Student: The target is vertebrate nuclear transport factor 2, which carries Ran into the nucleus. The binder is a nanobody, numbered sequentially along its chain.

Target sequence: MGDKPIWEQIGSSFIQHYYQLFDNDRTQLGAIYIDASCLTWEGQQFQGKAAIVEKLSSLPFQKIQHSITAQDHQPTPDSCIISMVADEDPIMGFHQMFLLKNINDAWVCTNDMFRLALHNFG

Starting nanobody: EVQLQASGGGLVQPGGSLRLSCAASGITLSRASTSWYRQAPGKQREVVATIYSDGTTSYQDSVEGRFTISRDMAKNTVYLQMNSLKPEDTAVYFCNALDLRGTFRTYWGQGTQVTVSS

In silico complex, binder last:
């Protein structure tokens, strides 16, 4: 499984581990954010690692089984990675976009946008 | 291959101190997020302290002010200094590391028992 472009390898590995952490070990999500990171969750913004982790840890469910139905990954001109995820679960689908940046040989998420999949999504 | 070796547990009286060590090989801790977890009998495993790749830290509320996580890059080792220990701190303590270089794999060390008992 090493024949994909490097940005797809990194992006897909990130997605896999992100949702493992989200579902099983949500307190570890701080490892992938920095103070400059921004999360938008259903239109509400959270700035910085501490606020992001607090928001994600306070979500009203204990575990979410995520079934990723599609992923797209793009390198940016400035060597970041855009990763987009779709879950088309008929009960609770969602879309999420991550911007990944390499800082001191560590990949972190600087931007994160999450939306539940609604028919009026534009 | 990545290995984490946790040590330093033991029996201590309330109010005492212990220092746990987690020595890593196959991974450079400056490019990882490293945490200590604990699991008491009959309880779910919970994070106690984390040191992130950028050197910043976070703590569970019940240990903040008493426990300090730190790392020594020359020895590639993470420490948990536990002061003012209480019986409720009794648990098996585990270290883990999340590799941020691109695989995002998590590695776990073996547990080390900490017992705080009068």
């Amino acid at each position: 499984m090493g024949d994909k472009p490097i940005w797809e390898q990194i992006g897909s590995s990130f997605i896999q581990h992100y949702y493992q952490l989200f579902d099983n070990d949500r307190t570890q999500l701080g490892a992938i954010y920095i103070d400059a990171s921004c999360l938008t969750w259903e239109g509400q913004q959270f700035q910085g690692k501490a606020a992001i982790v607090e928001k994600l840890s306070s979500l009203p469910f204990q575990k979410i089984q995520h079934s990723i139905t599609a992923q797209d990954h793009q390198p940016t001109p400035d060597s970041c990675i855009i990763s987009m995820v779709a879950d088309e679960d008929p009960i609770m689908g969602f879309h999420q976009m991550f911007l990944l940046k390499n800082i001191n040989d560590a990949w972190v998420c600087t931007n994160d946008m999450f939306r539940l999949a609604l028919h009026n999504f534009g | 291959e990545v290995q984490l070796q946790a040590s330093g547990g033991g029996l201590v009286q309330p109010g005492g101190s212990l220092r746990l060590s987690c020595a890593a090989s196959g991974i450079t801790l400056s490019r990882a997020s490293t945490s200590w977890y604990r699991q008491a009998p009959g309880k779910q495993r919970e994070v106690v302290a984390t040191i992130y790749s950028d050197g910043t830290t976070s703590y569970q509320d019940s240990v903040e002010g008493r426990f300090t996580i730190s790392r020594d890059m020359a020895k590639n080792t993470v420490y948990l200094q536990m002061n003012s220990l209480k019986p409720e701190d009794t648990a098996v303590y585990f270290c883990n590391a999340l590799d941020l270089r691109g695989t995002f794999r998590t590695y776990w060390g073996q547990g080390t028992q900490v017992t705080v008992s009068s």

Where is the site?

Tutor: It spans the target's helical residues around S13, H17, Q28, A31 and K49, the strand from A106 to V108, and loop residues such as D25 and D105. Every structure and binding outcome here is computed rather than measured. Each variant is compared with the reference, the best design so far.

Student: Beginning in the nanobody's CDR3, does the L100I variant hold on to the target more tightly?

Tutor: Seemingly not; its predicted grip loosens sharply. Leucine rests against target A106, and its backbone hydrogen-bonds to that of target W107. With isoleucine, no reliable pose emerges. Branching right beside the backbone may disturb that pairing.

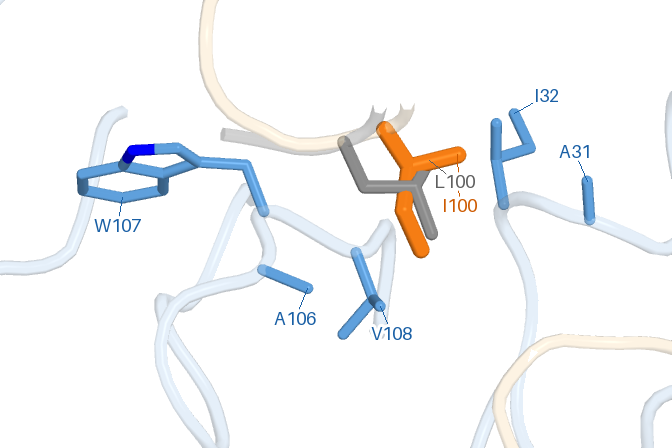
L100I near target A106 and W107, with the old side chain gray, the new one orange and target residues blue. The close-ups each come from a single predicted structure, whose polar contacts are dashed; the text goes by what most predictions agree on, which may be fewer bonds.

Student: Is S35Q, in CDR1, predicted to bind more tightly than the reference?

Tutor: No, less tightly. Glutamine keeps serine's hydrogen bond to target Q28, but binder T50 loses its bond to that same residue, and binder Y37 loses its bond to target D25. The longer side chain probably displaces its neighbors.

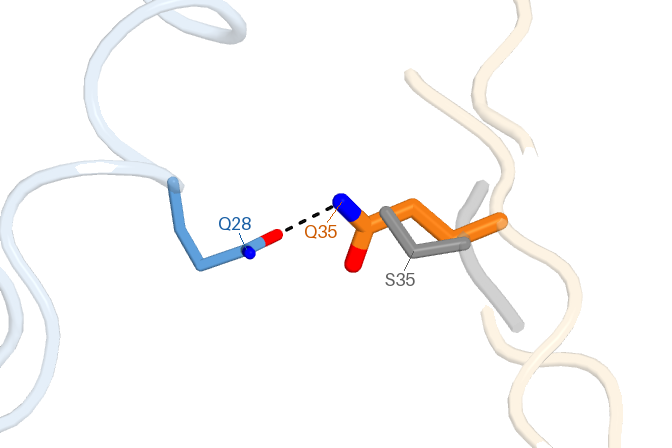
S35Q beside target Q28.

Student: How would you tag S33R, also in CDR1: better, worse or tie?

Tutor: Worse by far, in the prediction. Serine sits against target A31, whereas arginine leaves the complex without a dependable pose. A long, charged side chain may find no room there.

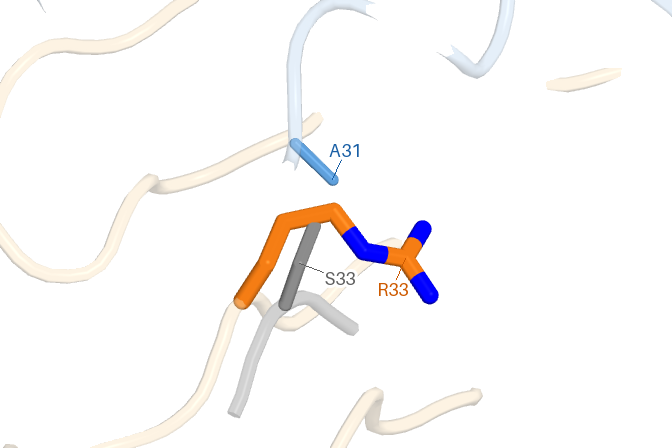
S33R beside target A31.

Student: Does R31D, in the same loop, compromise binding?

Tutor: Yes, it is predicted to compromise it severely. Arginine lies against target D105 and forms a salt bridge with it. Aspartate yields no convincing pose, plausibly because the negative charges repel.

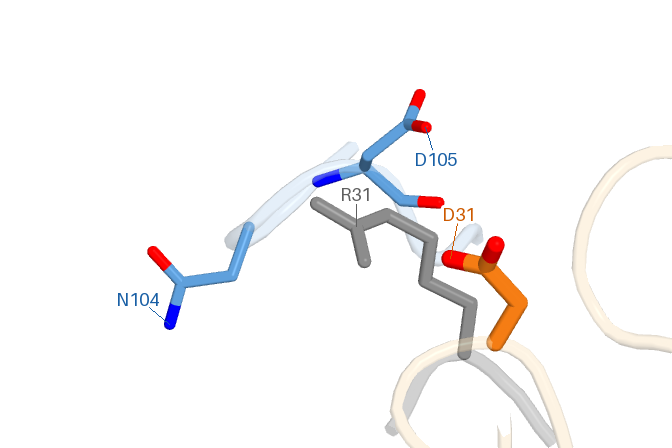
R31D overlaid on the earlier pose, near target N104 and D105.

Student: Do R31I, G102Y and F104P together give a firmer hold?

Tutor: Seemingly not; the modelled grip is far looser, with no trustworthy pose. Isoleucine cannot form the salt bridge to target D105, and tyrosine adds bulk where glycine only grazes the target. Proline removes a CDR3 ring that covers target S13, F14, H17 and W107. Any of these could be responsible.

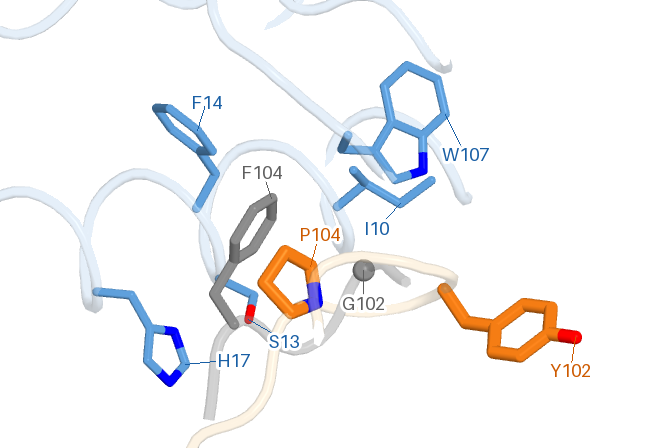
F104P and G102Y near target S13, F14, H17 and W107.

Student: Does R31S bind more tightly than the reference?

Tutor: Yes, much more tightly by prediction, and it becomes the reference. The salt bridge to target D105 gives way to a hydrogen bond with that residue's backbone. Exposed salt bridges often contribute little, and a small, neutral hydroxyl may let the loop settle more comfortably.

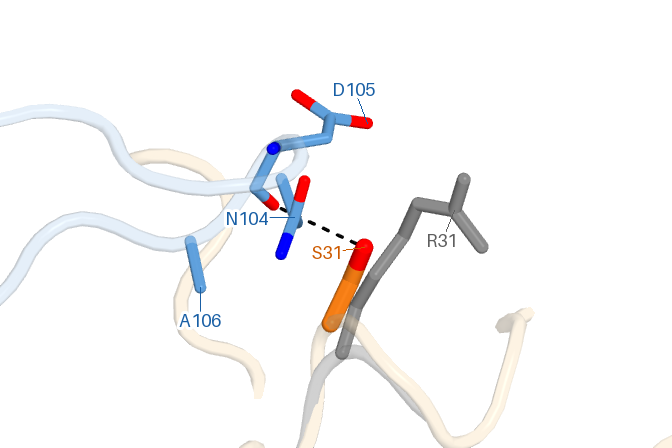
R31S beside target N104, D105 and A106.

Student: Which tag goes to S31H with S33I and T103N?

Tutor: Worse, by a wide computed margin, and its placement is uncertain. The serines that meet target D105 and A31 both grow, while the replaced CDR3 threonine only brushes target S13. Crowding in CDR1 is plausible, but no single replacement can be blamed.

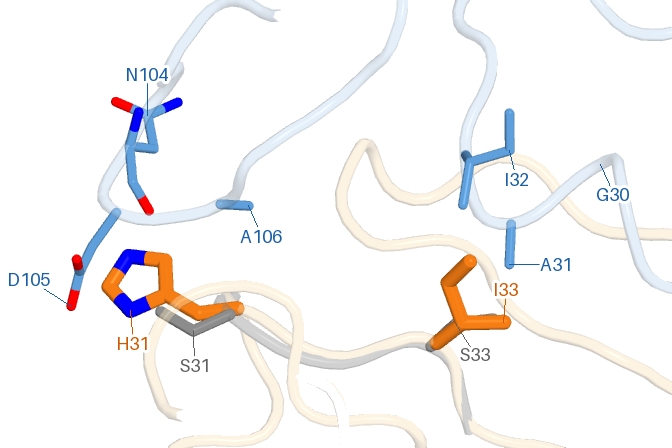
S33I and S31H overlaid on the earlier pose, near target A31 and D105.

Student: Does Y52V, in CDR2, compromise binding?

Tutor: Yes, heavily, according to the prediction. Tyrosine lies across target G30, A31 and K49, and valine gives no settled pose. It is probably too short to cover that stretch.

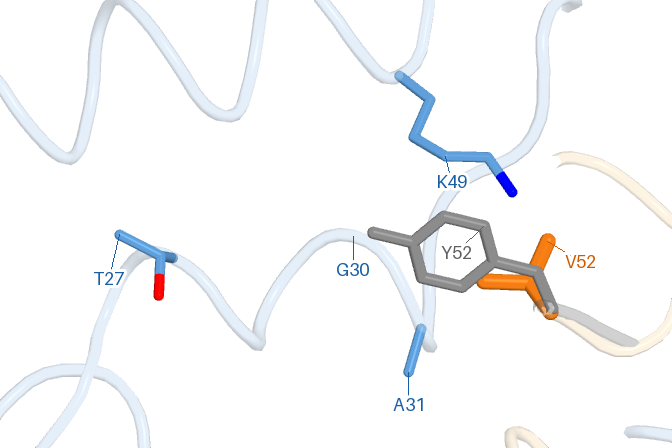
Y52V overlaid on the earlier pose, near target G30, A31 and K49.

Student: Does the variant with S31I, T56D and L100W hold on more tightly?

Tutor: Seemingly not; its expected grip weakens greatly, and no credible pose remains. It removes the hydroxyls that bond to target D105 and K49 and puts a large ring where leucine meets target A106. Aspartate might suit the lysine, but its own effect is hidden here.

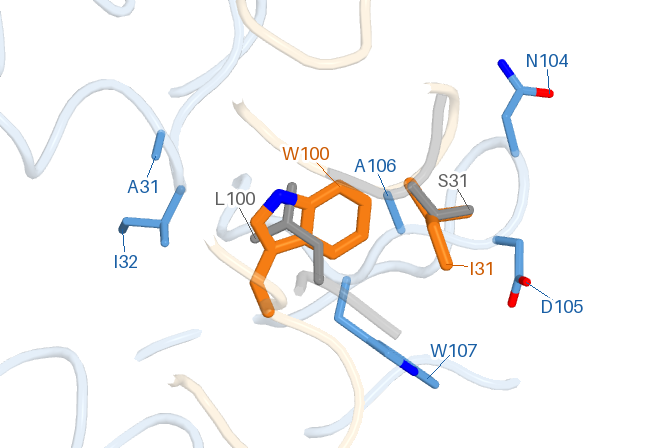
L100W and S31I overlaid on the earlier pose, near target D105, A106 and W107.

Student: Is Y52H expected to bind more tightly than the reference?

Tutor: No, far less tightly, and it cannot be placed with confidence. Histidine is aromatic too, but smaller and more polar, so it may not reproduce tyrosine's fit over target G30, A31 and K49.

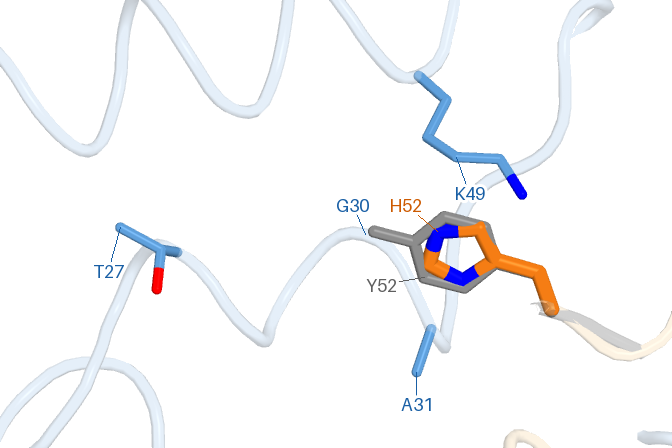
Y52H overlaid on the earlier pose, near target G30, A31 and K49.

Student: Better, worse or tie for S30F, Y52W and L98T together?

Tutor: Worse, and greatly so in the model. Tryptophan still covers target G30 and A31 but touches Q28 instead of K49, and binder S33 slips off target A31. Phenylalanine finds no lasting contact where serine had only a faint one, while threonine meets target H17 as leucine does. A new backbone bond from binder R101 to target W107 does not rescue the combination.

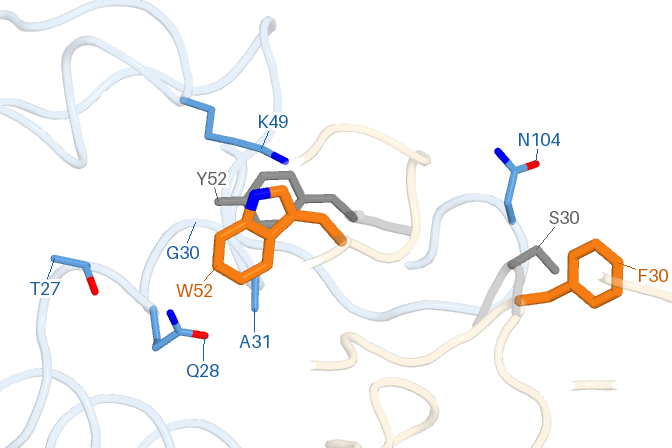
Y52W and S30F near target Q28, G30, A31, K49 and N104.

Student: Does G102V, in CDR3, compromise binding?

Tutor: No, it is predicted to roughly match the reference, which stays. Like glycine, valine hardly meets the target. Binder T103 gains backbone bonds to target S13 and H17, and binder F104 reaches target I10. However, binder D54 and T56 let go of target K49, and binder L98 leaves target H17. The gains and losses may cancel.

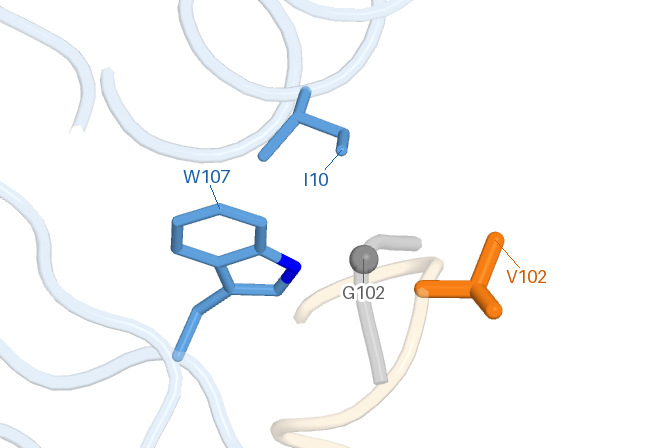
G102V near target I10 and W107.

Student: Does L100Q hold on more tightly?

Tutor: Seemingly not; the computed grip loosens drastically, with no reliable pose. A polar amide may be a poor substitute for leucine against the nonpolar side chain of target A106.

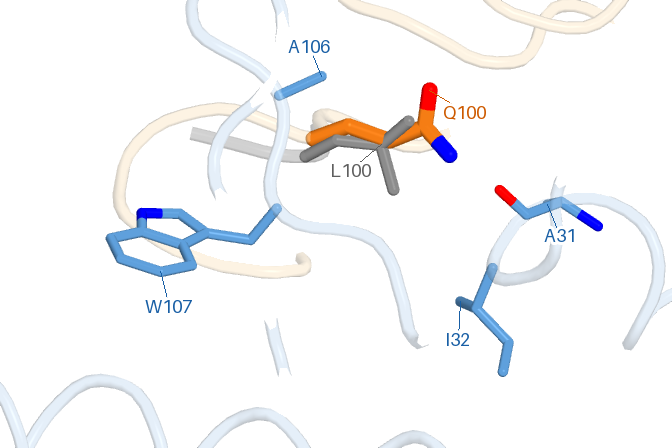
L100Q overlaid on the earlier pose, near target A106 and W107.

Student: Does S33W bind more tightly than the reference?

Tutor: No, much less tightly in the prediction, and the pose is in doubt. Tryptophan differs chemically from arginine but fares similarly, suggesting that space against target A31 is the limit.

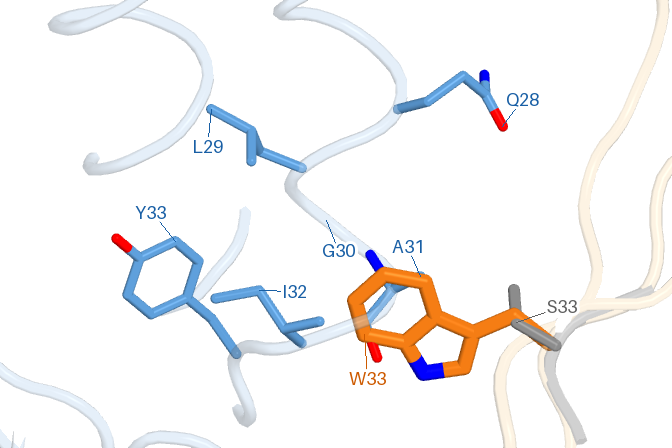
S33W overlaid on the earlier pose, near target G30, A31 and I32.

Student: What tag does F104Y get?

Tutor: Better, as predicted binding goes, so it becomes the reference. The ring still rests on target S13, F14 and H17, and packing against target W107 gives way to a hydrogen bond with its backbone. The added hydroxyl apparently finds a partner while preserving most of the ring's fit.

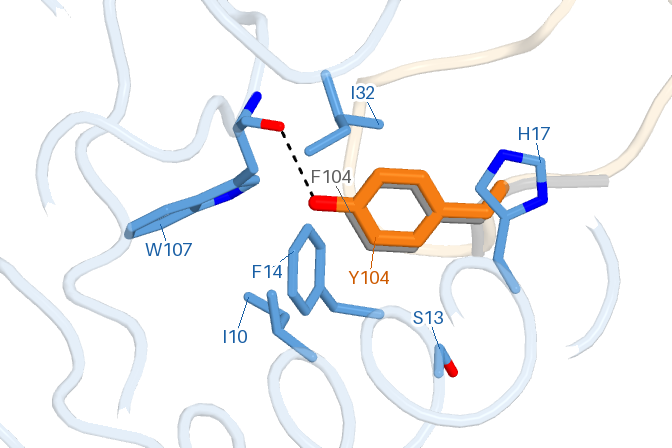
F104Y among target S13, F14, H17 and W107.

Student: Does combining S33L, G102M and Y104H compromise binding?

Tutor: Yes, the predicted loss is large, and no clear pose emerges. Leucine adds bulk against target A31, methionine replaces a barely engaged glycine, and histidine is likely too short for tyrosine's bond to target W107. Their separate effects are unknown.

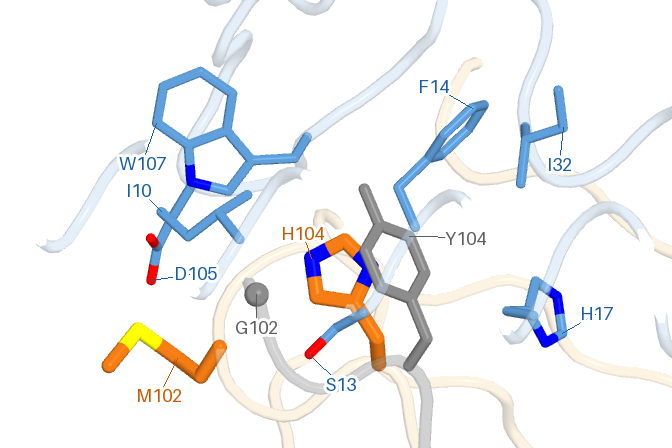
Y104H and G102M overlaid on the earlier pose, near target S13, F14, H17 and W107.

Student: With binder Y104 now in place, does L100Q hold on more tightly?

Tutor: Seemingly not; its predicted grip loosens, though this time it has a pose. Glutamine keeps leucine's contacts with target A106 and W107 and adds hydrogen bonds to the backbone of target A31 and W107. Binder R101 and T103 also gain contacts, while binder Y104 leaves target S13. The contacts don't readily explain the loss; perhaps stripping water from the amide costs more than its bonds repay.

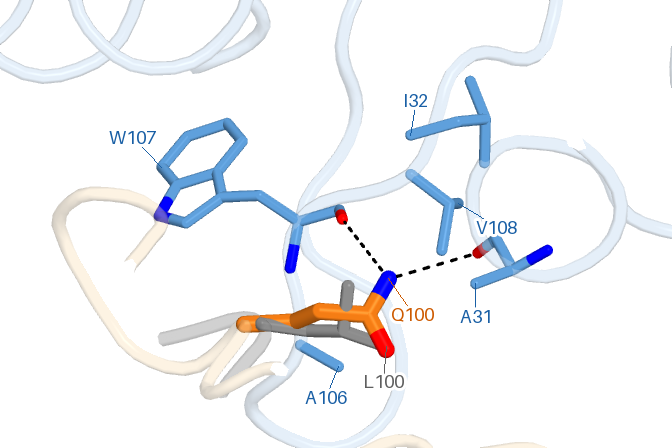
L100Q near target A31, A106 and W107.

Student: Does the variant with S58Y, L100M and R105V bind more tightly than the reference?

Tutor: Yes, it is modelled to bind more tightly, and all three replacements carry forward. In CDR2, tyrosine reaches target T27 where serine had no stable contact, and binder Y52 gains a bond to that threonine's backbone. Methionine preserves leucine's contacts with target A106 and W107, while valine, like the arginine before it, has no regular partner. Binder S33 leaves target A31, and binder D54 no longer sits near the like-charged target D35. The credit belongs to the combination.

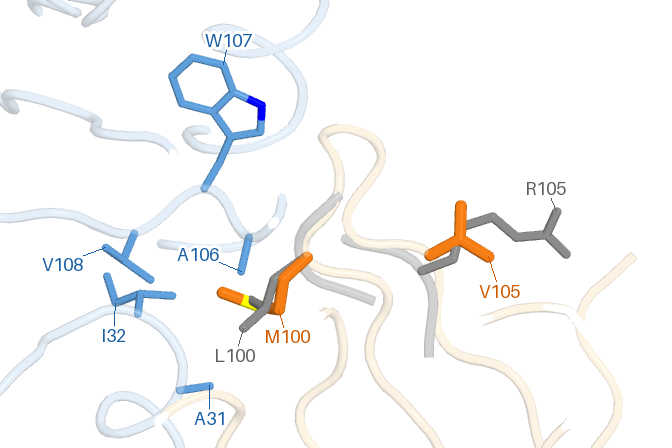
L100M and R105V, with target A31, A106 and W107.

Student: And Y104E: better, worse or tie?

Tutor: Worse, steeply so in the prediction, with no dependable pose. Glutamate removes the ring that covers target S13, F14 and H17, and probably pushes a charge into a largely nonpolar space.

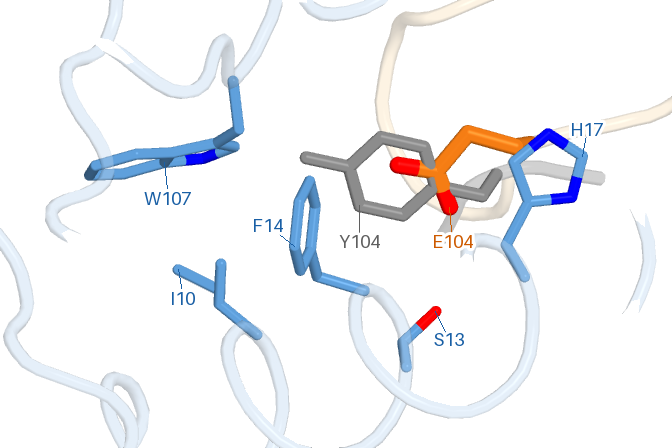
Y104E near target S13, F14, H17 and W107.

Student: Which design comes out best overall?

Tutor: The one carrying R31S, S58Y, L100M, F104Y and R105V. It is predicted to bind far better than the start, with a confidently modelled interface.

Final nanobody: EVQLQASGGGLVQPGGSLRLSCAASGITLSSASTSWYRQAPGKQREVVATIYSDGTTYYQDSVEGRFTISRDMAKNTVYLQMNSLKPEDTAVYFCNALDMRGTYVTYWGQGTQVTVSS

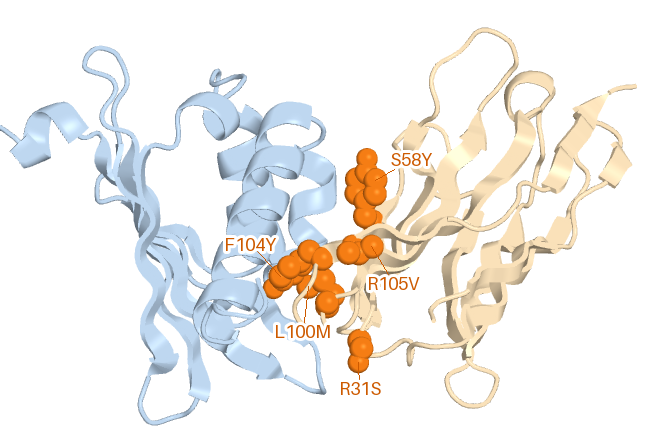
The final complex, with the target pale blue, the binder pale orange and side chains that differ from the start as orange spheres.

Student: What does this target want from a binder?

Tutor: In CDR3, the predictions favor an aromatic ring at 104 against target S13, F14 and H17, preferably tyrosine, which also bonds to target W107. At binder 100 they favor leucine or methionine against target A106, with the backbone paired to target W107.

In CDR1, they favor serine at 31, bonding to the backbone of target N104 and D105, and small side chains at 33 and 35. In CDR2, they favor tyrosine at 52 across target G30, A31 and K49. The best design also has binder T50 bonding to target Q28, binder D54 and T56 engaging target K49, and binder Y58 on target T27, though none of these is tested alone.

The predictions argue against negative charge at binder 31 or 104, bulk at 33, glutamine at 35, smaller residues at 52, and isoleucine or glutamine at 100. An extra hydrogen bond seems to help only when the side chain also suits its surroundings.